Scientist: The target is a bacterial BLUF domain-containing protein: MGYTICYISKAKDDLTESQIEEIFNKTYTENSLKSITGILLHGMGNFFQILEGEKNHILPLYEENIKNDERHSDIFEVINKPKDTAIFANYRTHFNIIRTNEQLEDVKKYLREHEINTTTDKFQRLLNSFIL

The starting antibody Fv, numbered sequentially along each chain, is: VH: DVQLQESGPSLVKPSQTLSLTCSVTGDLNTASQDSWIRKFPGNRLEYMGYVDDEGDTFYNPSLKSRISITRDTSKNQYYLDLNSVTTEDTATYYCANYQLQYWGQGTLVTVSA VL: DIVLTQSPATLSVTPGNSVSLSCRASQSVGKLLHWYQQKSHESPRLLIKYVKLRVSGIPSRFSGSGSGTDFTLSINSVETEDFGMYFCQQTDTNNPTFGGGTKLEIK

Modelled complex:
């Protein structure tokens, strides 16, 4: 059963670039092994993440690991519900770390080419507020 | 913090439609998706279905031909309609958020001639 | 549908003693198993989600364990306010199901 979570969180103030890069690399590797698709980015002191995959992988990961991770706080859930389709299933590396503004613009273009609905609309509005 | 409250008739005749309303106050984002659960005499709980923030629904297959869950976002209300009721539909009906963390107080509906 | 079998159906305990309540699933539900308490004339109360994660405000004497098909809710040093019904629930499928419940009562 497909499931989607999207959240924004406040990154811990003292995270170094090296620590953020380690988060990126570990997340990419672990999510790829579980066939989780989506994106992760960090900008303006915040993380933004989209997780798409099997309910039994997504929900324990989010509830056990992500919500308890001390490297961020003030998690605001944008989406937390079942979804039959994974928007990022066929996007680049399936789960994607977005490191540059060029990559961010590529994600925004990809979303504009998808079906207009409440979910893609929310993603675009939030991504428009980020600068990497 | 969110509060949910069920309302509707406590007595419904067989073959009629049972209609209940769930009213939501407080943190509306937490309860943007509404679930209905019922508890039969004898303490058996049954998940009935949900409606999400886009109007998409899931219905328990045992109820699928008889159930409708809808929403009115302007009123922060959600509606359960259960058609063609029998005495076996006598139960306490609850609304809750999708994650079933916040529940209404429940309303007993008796189906009797 | 996934059937959840709770045992025992009734558990009598003296306050201060510890108890364990069993929930067994007819097929693996991974970690998508949750526990609810329901006292008389009250709505169900989510105690533990995802096997072992206590919901905010739930006393630490409640704990959960297990995986796959066998799950346990433990109450260390039962208090008088803990008496009531306890239900497990799986959410691994589109059709969530509840166990039949365990009644915790004073001995």
């Amino acid at each position: 059963m497909g499931y989607t979570i999207c959240y924004i969180s406040k990154a811990k103030d003292d995270l170094t670039e090296s620590q953020i890069e380690e988060i990126f690399n570990k997340t990419y590797t672990e999510n790829s092994l579980k066939s989780i698709t989506g994106i992760l980015l960090h900008g303006m002191g915040n993380f933004f993440q989209i997780l798409e995959g099997e309910k039994n992988h997504i929900l324990p990961l989010y509830e056990e690991n992500i919500k308890n991770d001390e490297r961020h706080s003030d998690i605001f859930e944008v989406i937390n519900k079942p979804k039959d389709t994974a928007i990022f299933a066929n996007y680049r590396t399936h789960f994607n770390i977005i490191r540059t503004n060029e990559q961010l613009e590529d994600v925004k273009k990809y979303l504009r080419e998808h079906e207009i609905n409440t979910t893609t609309d929310k993603f675009q509005r939030l991504l428009n507020s980020f600068i990497l | 913090d969110v509060q949910l409250q069920e309302s509707g008739p406590s007595l419904v005749k067989p073959s009629q439609t049972l209609s209940l309303t769930c009213s939501v106050t407080g943190d509306l984002n937490t309860a943007s998706q509404d679930s209905w659960i019922r508890k039969f005499p004898g303490n058996r709980l049954e998940y009935m279905g949900y409606v999400d923030d886009e109007g998409d629904t899931f219905y328990n297959p045992s109820l699928k031909s008889r159930i409708s869950i809808t929403r009115d976002t302007s009123k922060n209300q959600y509606y359960l309609d259960l058609n063609s009721v029998t005495t076996e539909d006598t139960a306490t009906y609850y609304c809750a958020n999708y994650q079933l963390q916040y529940w209404g107080q429940g309303t007993l509906v008796t189906v009797s001639a | 549908d996934i059937v959840l079998t709770q045992s025992p159906a009734t558990l009598s305990v003296t306050p201060g003693n510890s108890v364990s309540l069993s929930c067994r699933a007819s097929q693996s539900v991974g970690k998508l198993l949750h526990w609810y308490q329901q006292k008389s004339h009250e709505s169900p109360r989510l105690l533990i989600k995802y096997v072992k994660l206590r919901v905010s405000g739930i006393p630490s004497r409640f704990s959960g364990s297990g995986s796959g098909t066998d799950f346990t809710l433990s109450i260390n040093s039962v208090e008088t306010e803990d008496f009531g019904m306890y239900f497990c629930q799986q959410t691994d499928t589109n059709n969530p199901t509840f166990g039949g419940g365990t009644k915790l009562e004073i001995k």

Every structure and binding outcome here is a computational prediction, not a measurement.

Scientist: Heavy D53 forms salt bridges with target K81 and K122, light G30 grazes target N56, and light N94 rests on target M1. What would you anticipate from heavy D53I + light G30A + light N94D?

Colleague: A large decline in predicted binding, with no reliable pose. Isoleucine cannot pair with lysines, which may matter, but any of the replacements could be responsible.

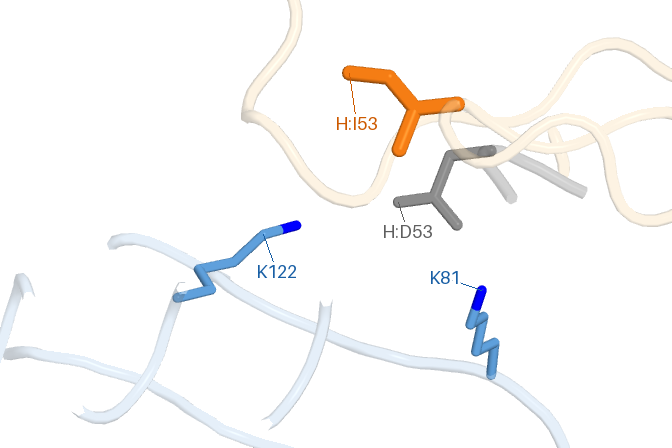
Heavy D53I near target K81 and K122, with the old side chain gray, the new one orange and target residues blue. Here and below, any dashes link polar atoms that lie close in one sampled model; a bond that most other predictions lack is treated as absent in the text.

Scientist: Light Y50 lies against target L59 and E63. Would light Y50R lose grip?

Colleague: Yes, the predicted grip loosens sharply, and no dependable pose emerges. Despite the nearby glutamate, this helical patch probably prefers nonpolar packing to another positive charge.

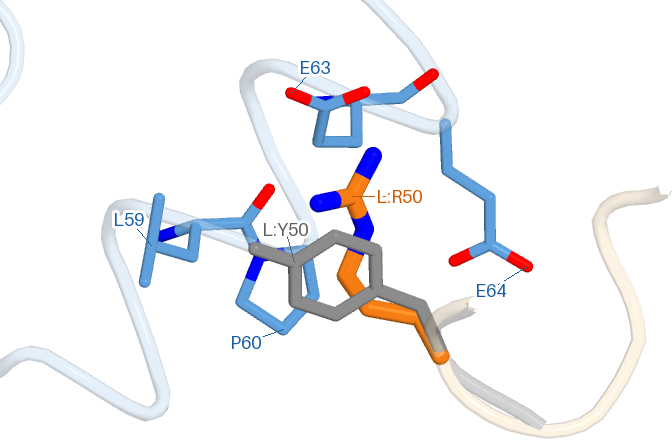
Light Y50R with target L59, P60, E63 and E64.

Scientist: Heavy Q99 only brushes target Y3 and N80. How does binding shift, if at all, with heavy Q99R?

Colleague: Upward, in the prediction, so this becomes the incumbent. Arginine forms a salt bridge with target E77 and packs against N80. That charge pair plausibly outweighs the contacts heavy Q33 and D52 lose along the same strand. Light K31 also gains a backbone hydrogen bond to target N56.

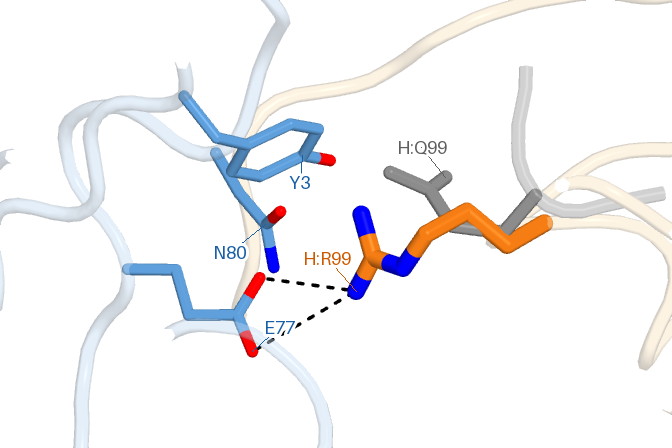
Heavy Q99R with target Y3, E77 and N80.

Scientist: Heavy R99 now holds target E77 and N80, heavy D52 pairs with target K81, and light K52 skims target E64. Does binding rise after heavy D52Y + heavy R99K + light K52I?

Colleague: No, predicted binding falls steeply, leaving no trustworthy pose. Tyrosine gives up a salt bridge, and lysine may not reproduce arginine's reach, but their effects cannot be separated.

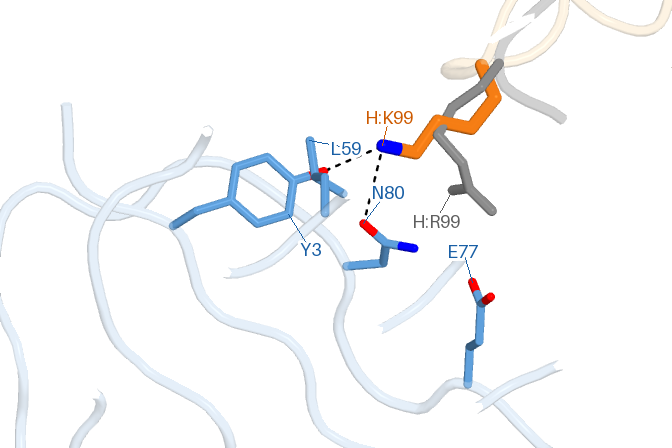
Heavy R99K with target Y3, E77 and N80.

Scientist: Heavy N29 sits against target F76, and heavy Y50 just reaches target P82. What do you expect from heavy N29I + heavy Y50F?

Colleague: A decline in modelled binding. Isoleucine hardly meets F76, and phenylalanine keeps no stable contact, although heavy Y98 picks up packing on P82. Extra hydrophobicity apparently buys nothing at these edges.

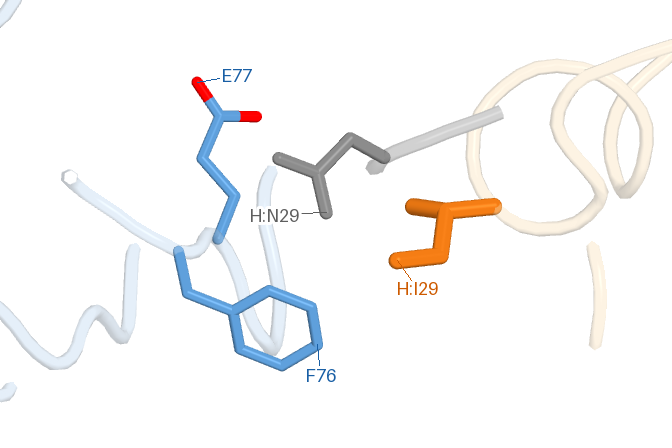
Heavy N29I beside target F76 and E77.

Scientist: Heavy D56 makes a salt bridge with target K81, and light Y50 still covers target L59 and E63. Would heavy D56S + light Y50R weaken the hold?

Colleague: Yes, the predicted hold is far weaker, with no credible pose. Light Y50R was damaging alone, so this says little about heavy D56S.

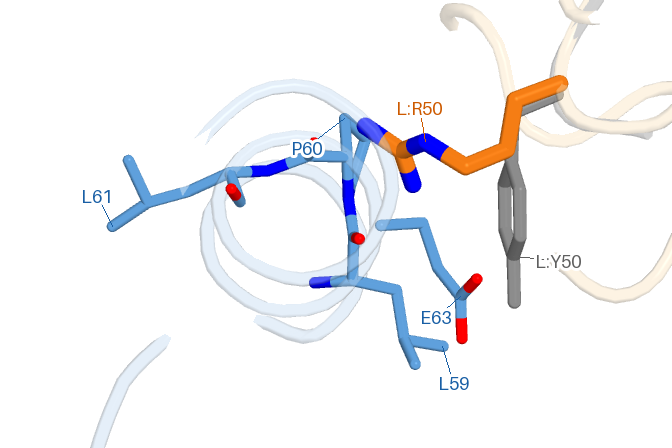
Light Y50R among target L59, P60, L61 and E63.

Scientist: Light K31 has a backbone hydrogen bond to target N56 and packs against P60. Which way does binding move with light K31S + light Y50F, which also alters the ring on target L59 and E63?

Colleague: Far downward, by prediction, and the pose is uncertain. Serine removes a long, positive side chain near target E64, while phenylalanine removes only a hydroxyl. I suspect the former, but neither is isolated.

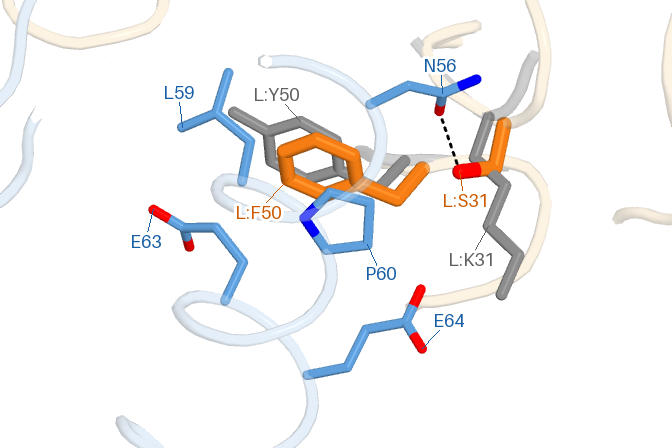
Light K31S + light Y50F with target N56, L59, P60, E63 and E64.

Scientist: Heavy N29 meets target F76, light G30 grazes target N56, and light L32 nestles among target K55, N56, L59 and P60. Is binding higher after heavy N29T + light G30L + light L32G?

Colleague: No, it is predicted to fall. The threonine and glycine make no lasting contact, and the new leucine still only grazes N56. Hydrogen bonds to N56 also rearrange. Losing light L32's broad packing is the likeliest cost.

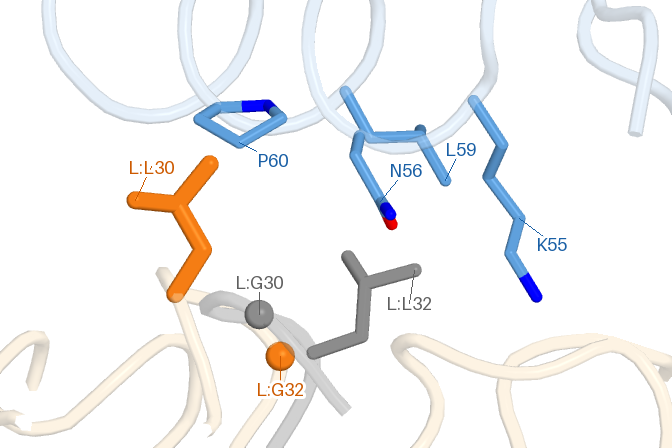
Light G30L + light L32G with target K55, N56, L59 and P60.

Scientist: Heavy T30 leans on target E77, heavy E54 bridges target K81 and K122, and light K31 contacts target N56 and P60. What is your forecast for heavy T30N + heavy E54T + light K31F?

Colleague: Much weaker predicted binding, without a settled pose. Two charges that complement the target disappear together, a plausible cause, though no single replacement can be blamed.

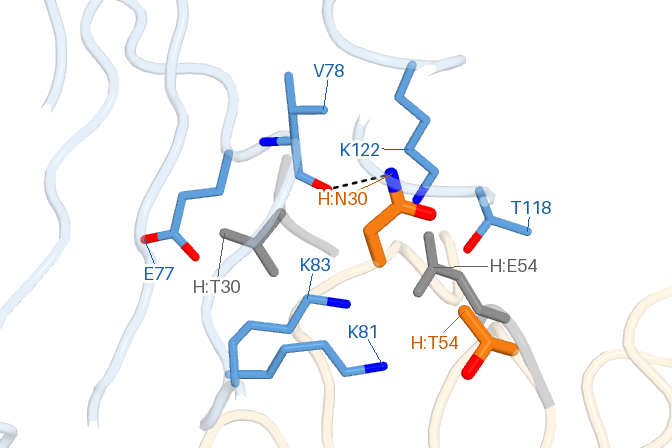
Heavy T30N + heavy E54T with target E77, K81 and K122.

Scientist: Heavy E54 still pairs with those lysines, and light D92 hydrogen-bonds to target N56. Would heavy E54D + light D92Y lose grip?

Colleague: No, the computed grip tightens, giving a new incumbent. The shorter aspartate keeps both salt bridges, while the tyrosine lightly touches target M1, K55 and N56. These contacts don't explain the gain.

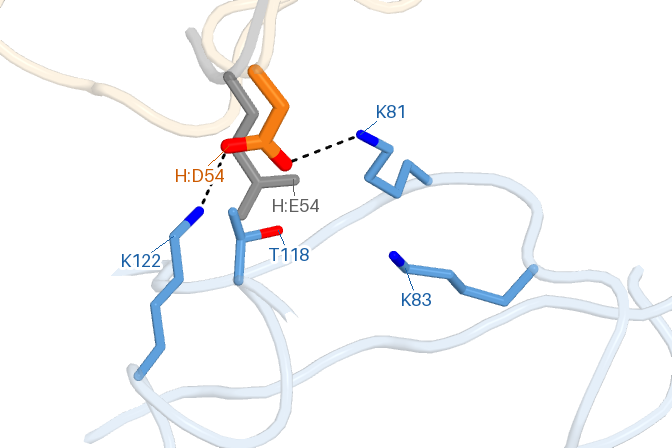
Heavy E54D with target K81, K83, T118 and K122.

Scientist: Heavy T30 now skims target F76 and E77, light Y50 lies on target L59 and E63, and light T91 has a backbone hydrogen bond to target K55. How does binding shift with heavy T30R + light Y50I + light T91D?

Colleague: Predicted binding shifts upward, and all three carry forward. Isoleucine packs against target P60, E63 and E64, so an aromatic ring is not essential there. Aspartate keeps the backbone bond and brings negative charge near K55, while arginine scarcely reaches E77. Heavy D53 gains a salt bridge to target K122, heavy Y98 a hydrogen bond to target K67, and light Y92 packing on target N56. The benefit may be shared.

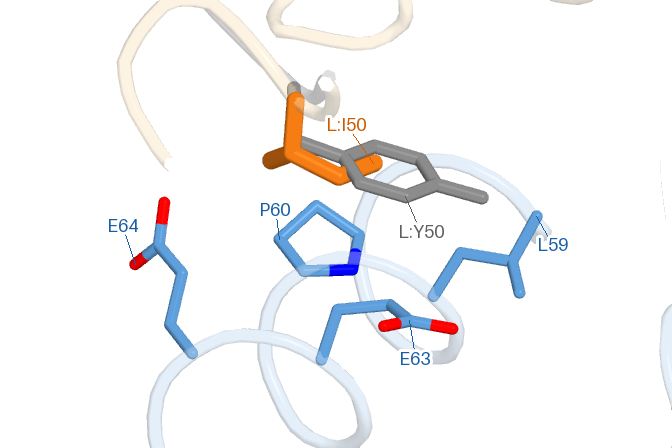
Light Y50I with target L59, P60, E63 and E64.

Scientist: Heavy D54 pairs with target K81 and K122 and packs against T118. Does heavy D54H raise binding?

Colleague: No, predicted binding falls. Histidine offers just a hydrogen bond to K122, and the new bonds from heavy D53 and Y98 vanish too. Since glutamate and aspartate both bridge these lysines, negative charge seems to be what counts.

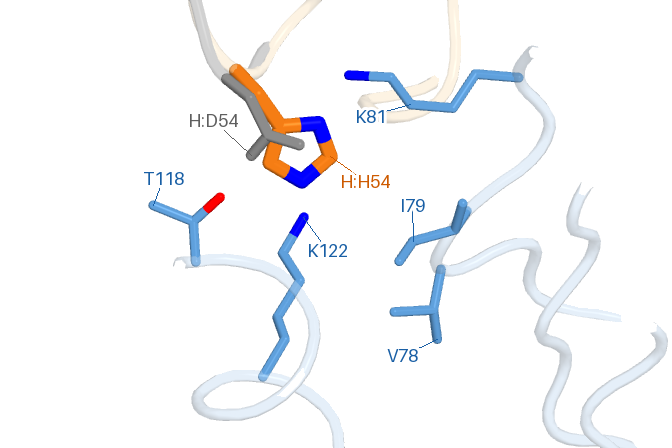
Heavy D54H with target K81, T118 and K122.

Scientist: Heavy N29 now only brushes target E77. What would you anticipate from heavy N29K?

Colleague: Essentially no change in predicted binding, so the incumbent stays. Lysine finds no steady partner, while heavy A31 loses its packing on target E77 and heavy Y98 its bond to target K67. A nearby opposite charge apparently does little unless the two actually pair.

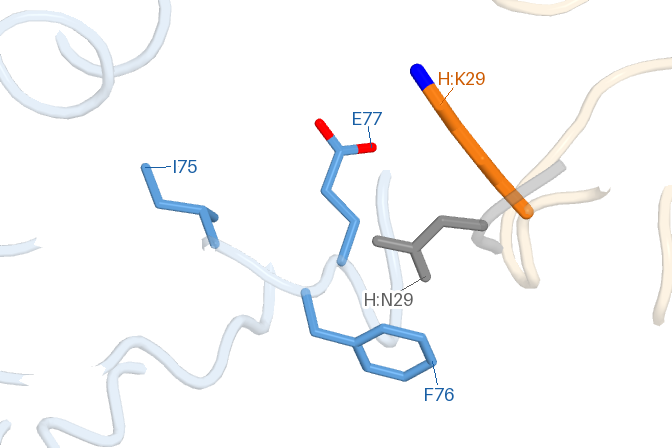
Heavy N29K with target I75, F76 and E77.

Scientist: Light T93 makes glancing contact with target M1 and K55. Would light T93P loosen the grip?

Colleague: No, the modelled grip tightens, and the replacement stays. Proline packs against M1 and makes a backbone hydrogen bond to K55. Neighboring light Y92 now packs against target E54 and K55 and hydrogen-bonds to that glutamate. Proline's rigidity may hold the loop in a suitable shape.

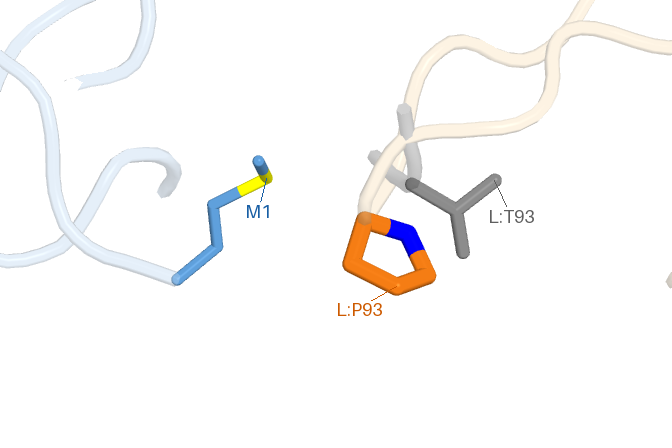
Light T93P beside target M1.

Scientist: Which design is best overall?

Colleague: That one, combining heavy T30R + E54D + Q99R with light Y50I + T91D + D92Y + T93P. Its interface is confidently modelled, and it is predicted to bind far better than the start: VH: DVQLQESGPSLVKPSQTLSLTCSVTGDLNRASQDSWIRKFPGNRLEYMGYVDDDGDTFYNPSLKSRISITRDTSKNQYYLDLNSVTTEDTATYYCANYRLQYWGQGTLVTVSA VL: DIVLTQSPATLSVTPGNSVSLSCRASQSVGKLLHWYQQKSHESPRLLIKIVKLRVSGIPSRFSGSGSGTDFTLSINSVETEDFGMYFCQQDYPNNPTFGGGTKLEIK

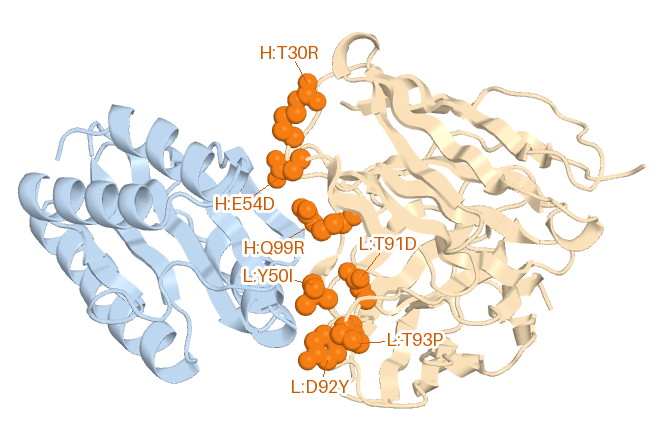
The final complex, with the target pale blue, the binder pale orange and side chains differing from the start as orange spheres.

Scientist: What does this target want from a binder?

Colleague: On the heavy chain, the predictions favor acidic side chains at 52, 53, 54 and 56 around target K81 and K122, with position 54 the best supported. They also favor arginine at heavy 99 facing target E77, which heavy A31 and Y98 contact too.

On the light chain, they favor nonpolar packing from L32, I50 and L53 along the target helix from K55 to E64, flanked by light K31 and K49 pairing with target E64 and E63. Light D91 forms a salt bridge with target K55, while light Y92 and P93 cover target E54, K55 and M1.

They argue against arginine at light 50 and histidine at heavy 54. Less certainly, because those replacements came in groups, they discourage removing the other heavy-chain acids, light K31's charge or light L32's bulk. Nothing tried at heavy 29 brings a predicted gain.